# Minibinder variants against ribosomal protein bL25

Target, large ribosomal subunit protein bL25 from Bacteroidales: MKTFDLSASARQDLGKKASKELRKGDNIPAVIYGANFNQSIVVTDDAVRKLIYSPDIFVVNMSIDGKATTCILKDIQFHPVTDRILHIDFLQIEEAKPIVIDVPVKLTGHAEGVKAGGKLSLEMRKIRVKGLYKNIPEFLSIDVTNLGLGKTLQIGQLSFDNLELMNAKNNVVAAVKLTRAARGAAAKAGK

Starting minibinder, 83 residues: DHRIRRLLRELKEAMRPFKDHPNVYDILDRHLRNMMEALRRGDKRFVRKVARRMMRFARSLEEYGINMTEILRVLEKIERAAG

A model of the two together, with the target as the first chain:
Amino acid sequence: MKTFDLSASARQDLGKKASKELRKGDNIPAVIYGANFNQSIVVTDDAVRKLIYSPDIFVVNMSIDGKATTCILKDIQFHPVTDRILHIDFLQIEEAKPIVIDVPVKLTGHAEGVKAGGKLSLEMRKIRVKGLYKNIPEFLSIDVTNLGLGKTLQIGQLSFDNLELMNAKNNVVAAVKLTRAARGAAAKAGK
Amino acid sequence: DHRIRRLLRELKEAMRPFKDHPNVYDILDRHLRNMMEALRRGDKRFVRKVARRMMRFARSLEEYGINMTEILRVLEKIERAAG
């Protein structure tokens, strides 16, 4: 996984009023937690934007008042109207402890169904995996070469070394759909 | 309205390159669905409000080097057609 350096401050003022005052500025209330660890922190909006809006997943090298810890971005609360970041959850990671994280999907290969006139559709942009952080790739590469016209590729058909896929086995990751243009051309030819 | 419906379809096509940016795409898609729902009930003012929110989001991403030109072009047309 790629790394991202992030500075944070320990948060001393707790409660609704203090959180509201933080959000009036460029500050975002956040939490970092682990098995026996829970700490309220503050990060700036500007500092986290490249972390949040990147297509990549990151291991975060967090410095909290100068004390280093390693974490991942776990959850983000967005304001449903303004899209402002309201709160961020970080999960502390350890080398020997598996984590659960959503990993981006990239399709590779030229699907047989597309060669036959179909349209490739990515139905899941991320897959939820469980594993040690050193075994989690930047993206899951899925070869769709053998995916035929009108066929789907489901979670249950996928396997990645040292990773457990957490999504339901029948969830569709990719499909090749029949196009209207191909149907229309066939109809004209048959008349 | 037929013009706004056509522009929403054009917006969906302009969003296609962002399928590799899940955090970006999911936000764009939520706003698109909200505008489509609002148009279905005839609420053009809400379509315009959501288009403006989407433009603010897109402009903020341009500050980080993400090319949102085509999306912004279509959104400006939607705002104009809805207002």

The site on the target comprised a helical stretch (Arg49, Lys50, Ile52, Tyr53), strand residues (Ile76, Phe78, Lys126) and loop residues (Ser54, Pro55, His79 through Asp83, Arg125). None of these binders was made or assayed; all structures and binding effects were predictions. Each mutation was applied to the best binder so far, called the baseline, and judged against it.

## 1. Tryptophan in place of Phe57

Phe57 sat in binder helix 3, with unknown contacts because the starting design could not be placed reliably on the target. Tryptophan was expected to make little difference. The placement remained uncertain, and phenylalanine stayed.

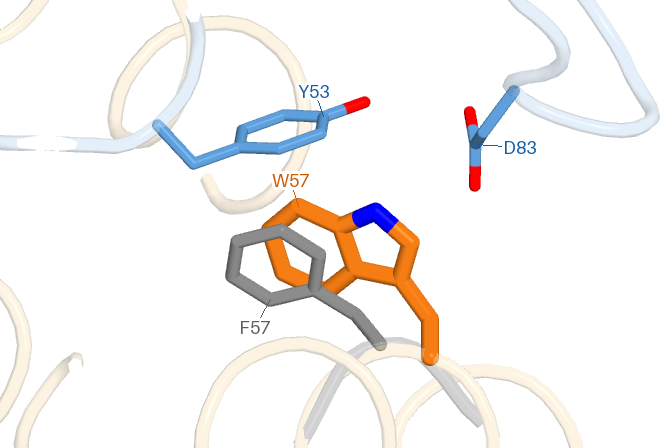
Tryptophan (orange) in place of binder Phe57 (gray), with target Tyr53 and Asp83 in blue. Dashes in these pictures mark polar contacts in a single prediction; a bond that most other predictions lack is treated as absent in the text.

## 2. Leucine in place of Tyr64

Tyr64, also in binder helix 3, likewise had no assignable contacts. The mutation was expected to help, and it entered the baseline. The binder now took a definite position, with Leu64 against target Arg49 and Tyr53. A compact aliphatic side chain probably fitted there more easily than a bulky phenol.

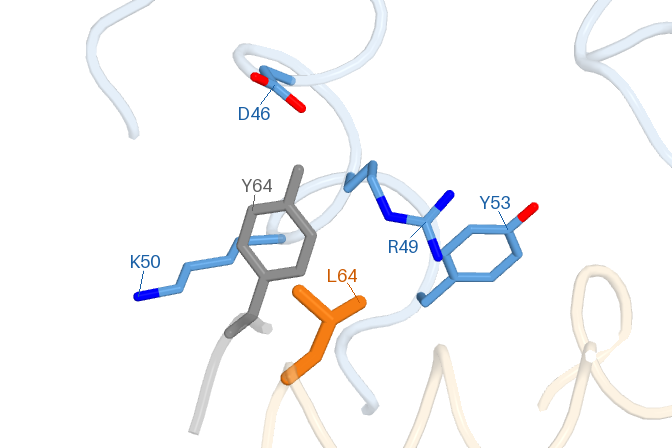
Leucine in place of binder Tyr64, with target Asp46, Arg49, Lys50 and Tyr53.

## 3. Serine in place of Phe57

In the new baseline, binder Phe57 rested on target Tyr53. Serine left predicted binding about the same and was not kept. It hydrogen-bonded to target Asp83, while binder Ile27 gained contact with target Tyr53, which together may have offset the missing ring.

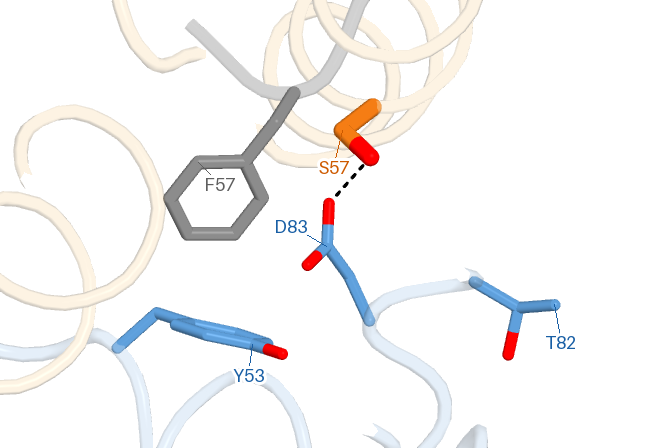
Serine in place of binder Phe57, with target Tyr53, Thr82 and Asp83.

## 4. Aspartate in place of Asn23

From binder helix 2, Asn23 hydrogen-bonded to the backbone of target Ile52 and lay against that residue and target Phe78. Aspartate was expected to hurt badly, so asparagine remained. The variant had no reliable placement. Aspartate lacks the amide hydrogens that can bond to a backbone carbonyl, and its charge probably suited these hydrophobic neighbors poorly.

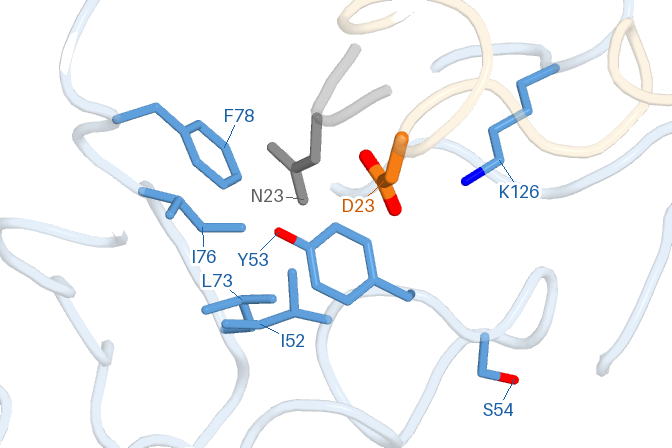
Aspartate in place of binder Asn23, with target residues including Ile52, Tyr53 and Phe78.

## 5. Methionine in place of Leu61

Leu61 in binder helix 3 touched target Tyr53. Methionine was expected to help and was carried forward. It met the same tyrosine, while the side chain of binder Ser60 lost a hydrogen bond to target Arg49. Methionine's shape may have matched the ring better, though the contacts alone did not explain the gain.

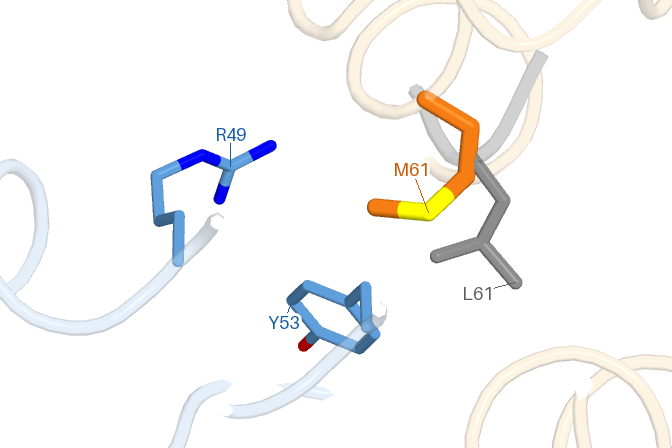
Methionine in place of binder Leu61, with target Arg49 and Tyr53.

## 6. Phenylalanine in place of Met61

This trial exchanged the binder's new methionine, lying against target Tyr53, for an aromatic residue. The change was expected to hurt greatly and was rejected. Phe61 still reached the tyrosine, and binder Ser60 regained its bond to target Arg49, but binder Phe57 lost contact with target Tyr53. The rigid new ring may have crowded it away.

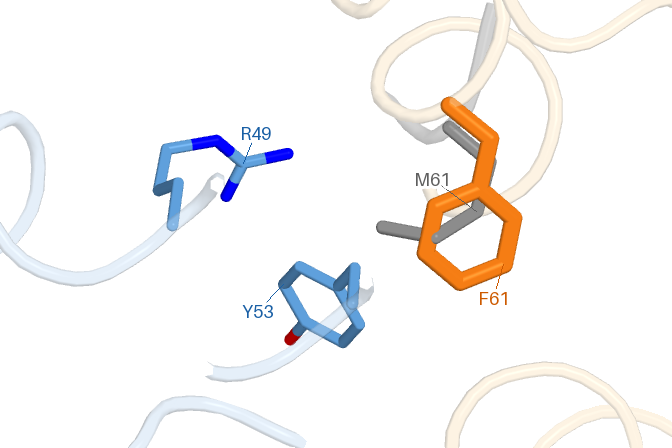
Phenylalanine in place of binder Met61, with target Arg49 and Tyr53.

## 7. Methionine in place of Ile27

Ile27 in binder helix 2 nestled against target Phe78 and Asp83. Expected to hurt severely, the mutation was dropped. Methionine kept both contacts, and binder Ser60 regained its bond to target Arg49. However, binder Arg30 lost its salt bridge to target Asp83, along with its packing and hydrogen bond at target Pro80. The longer side chain probably disturbed this arginine, one helical turn away.

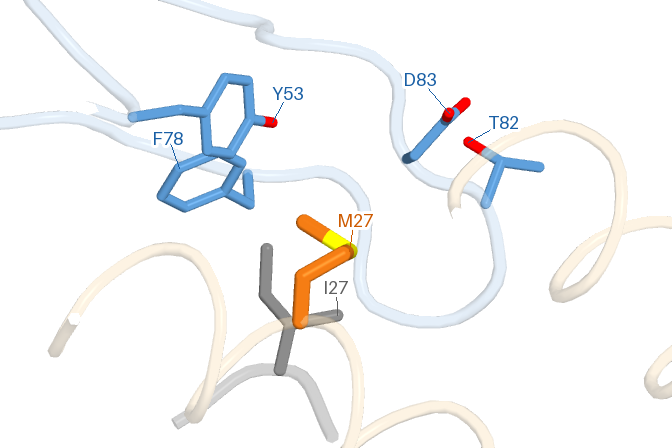
Methionine in place of binder Ile27, with target Tyr53, Phe78, Thr82 and Asp83.

## 8. Arginine in place of His31

His31, further along binder helix 2, touched target Asp83 and hydrogen-bonded to it. Arginine was expected to hurt, and the baseline stood. It formed a salt bridge with that aspartate and bonded to the backbone of target Pro80, but binder Arg30 stopped packing against the proline, and binder Phe57 left the aspartate. The new polar contacts apparently did not repay this disruption.

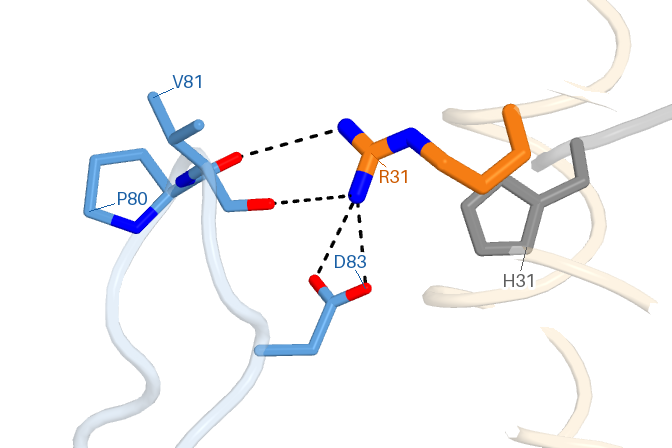
Arginine in place of binder His31, with target Pro80, Val81 and Asp83.

## 9. Isoleucine in place of Met61

Binder Met61, in contact with target Tyr53, gave way to a branched side chain. The predicted effect was neutral, so methionine was retained. Isoleucine also met the tyrosine, and the bond from binder Ser60 to target Arg49 returned. The position seemed to accept more than one aliphatic shape.

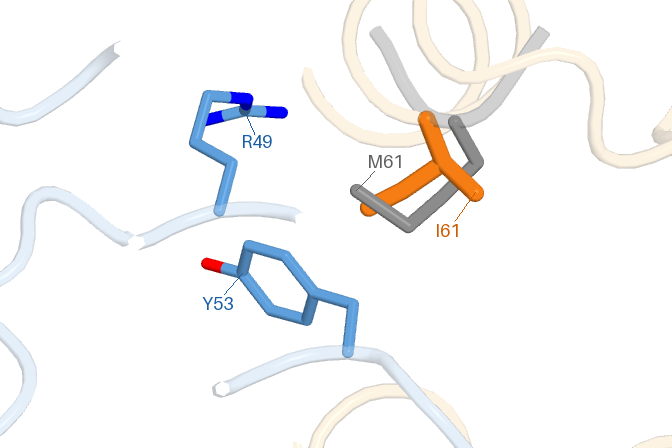
Isoleucine in place of binder Met61, with target Arg49 and Tyr53.

## 10. Methionine in place of Phe57

In this baseline, binder Phe57 touched both Tyr53 and Asp83 of the target. Methionine was expected to hurt a great deal and was discarded. The binder could no longer be positioned with confidence. Perhaps methionine supplied neither the ring's flat surface nor serine's compensating hydrogen bond, although serine had been tried on an earlier baseline.

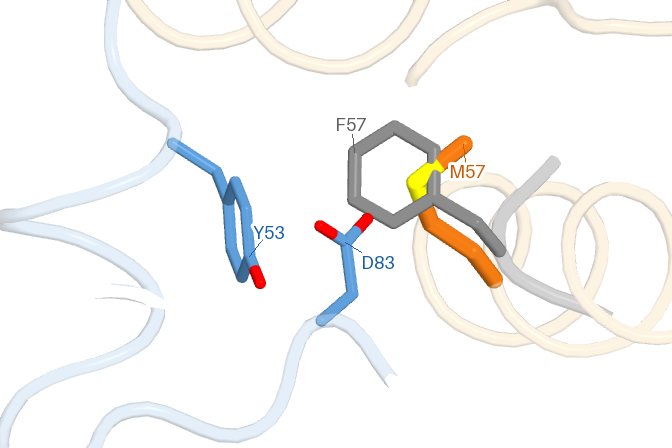
Methionine in place of binder Phe57, with target Tyr53 and Asp83.

## 11. Aspartate in place of Ser60

Ser60 in binder helix 3 hydrogen-bonded through its own backbone to target Arg49. The substitution was expected to hurt, and serine stayed. Despite their opposite charges, aspartate only grazed the arginine. It may have upset the local geometry without gaining a salt bridge in return.

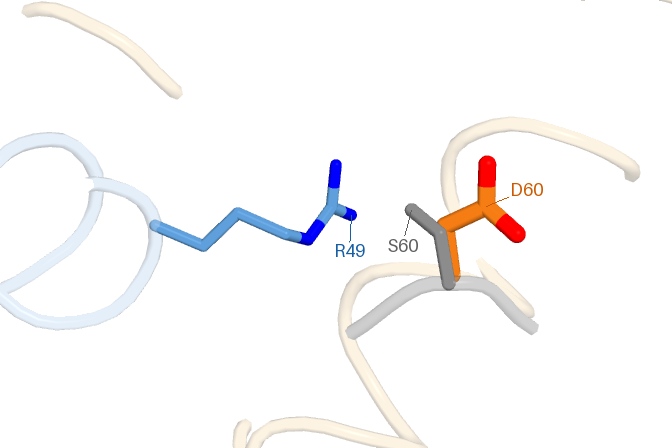
Aspartate in place of binder Ser60, with target Arg49.

## 12. Tyrosine in place of Phe57

This mutation added a hydroxyl to the binder ring that contacted target Tyr53 and Asp83. That addition was expected to hurt sharply and was not adopted. Tyr57 kept the contact with target Tyr53 but lost the aspartate. There may have been no room for a hydroxyl at the ring's tip, far beyond where serine had carried one.

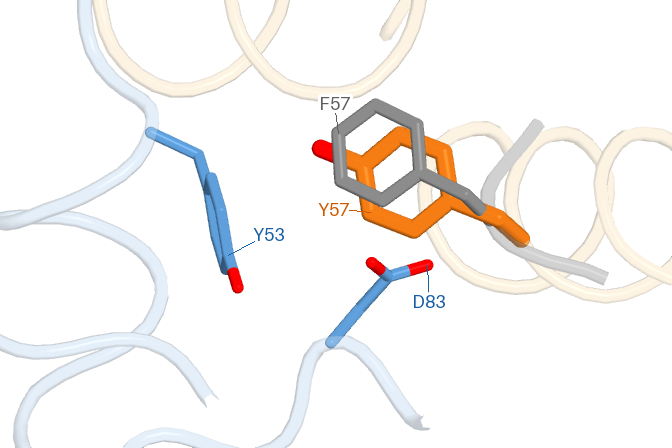
Tyrosine in place of binder Phe57, with target Tyr53 and Asp83.

## 13. Threonine in place of Ile66

Ile66, in a binder loop, only brushed target Tyr53. Threonine was expected to hurt heavily, leaving the baseline unchanged. It made no lasting target contact, while binder Asn23 lost target Phe78 and binder Phe57 lost target Asp83. These indirect losses suggested that isoleucine supported the binder's own packing.

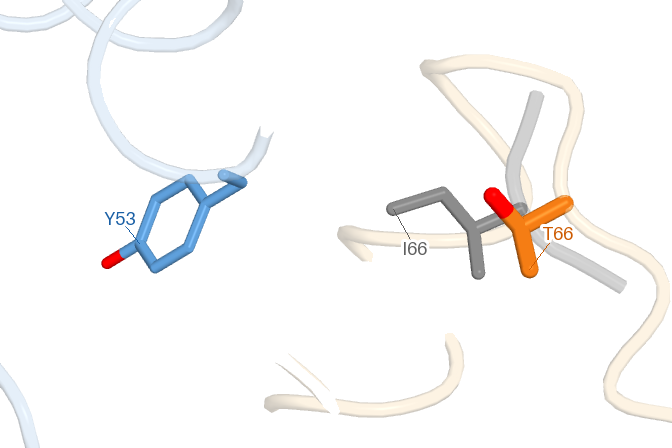
Threonine in place of binder Ile66, with target Tyr53.

## 14. Phenylalanine in place of Asp20

Binder loop residue Asp20 made glancing contact with target Pro55 and Arg125. Phenylalanine was expected neither to help nor to hurt appreciably and was set aside. It merely skimmed target Pro55, Val105 and Lys106, so the position was probably too peripheral to matter much.

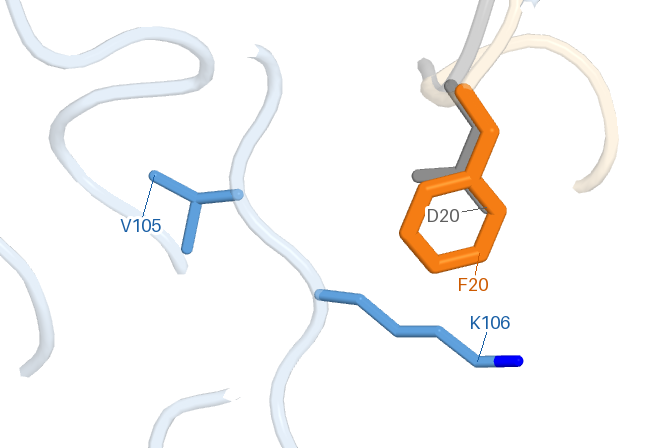
Phenylalanine in place of binder Asp20, with target Val105 and Lys106.

## 15. Tyrosine in place of His21

His21, in the same binder loop, leaned on target Pro55. This mutation was expected to help, and it joined the baseline. Tyrosine kept the same partner. Aromatic rings often stack well on proline, and the larger ring may have covered it better.

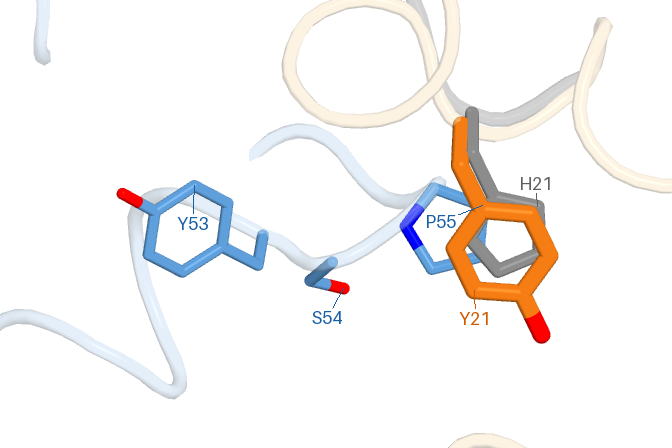
Tyrosine in place of binder His21, with target Tyr53, Ser54 and Pro55.

## The best design and what the predictions favored

Best design overall: DHRIRRLLRELKEAMRPFKDYPNVYDILDRHLRNMMEALRRGDKRFVRKVARRMMRFARSMEELGINMTEILRVLEKIERAAG

With Tyr21, Met61 and Leu64, this binder was predicted to bind far better than the starting design, through a confidently modelled interface.

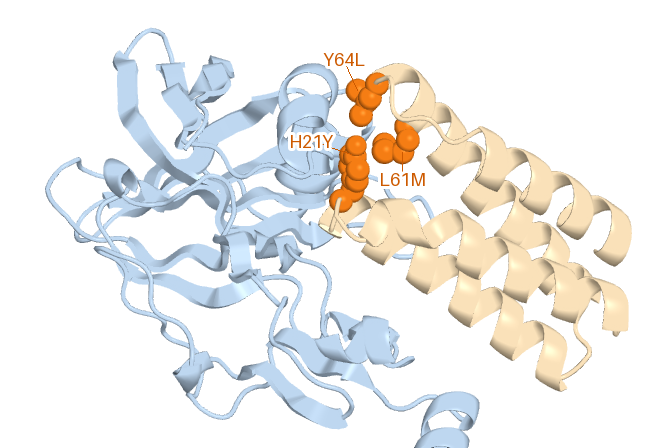
The final complex, with the target in pale blue, the binder in pale orange and side chains that differ from the start as orange spheres.

The predictions favored hydrophobic cover for target Tyr53, supplied by binder Val24, Phe57, Met61 and Leu64. Position 64 preferred leucine to tyrosine, and position 61 did best with methionine or isoleucine. Phenylalanine suited position 57, though serine matched it on an earlier baseline. Against target Pro55, tyrosine was preferred to histidine at binder position 21.

The favored polar contacts ran from the neutral amide of binder Asn23 to the backbone of target Ile52, and from binder Arg30 and His31 to target Asp83, with binder Ile27 packed alongside. Target Arg49 was held by the backbone of binder Ser60 and a salt bridge from binder Glu63. Binder Val24, Arg30 and Glu63 were never varied, so their roles rested on modelled contacts alone.

In the binder, the predictions argued against aspartate at 23 or 60, methionine at 27 or 57, arginine at 31, tyrosine at 57, phenylalanine at 61 and threonine at 66. They favored side chains that fitted the target while leaving their neighbors' packing intact.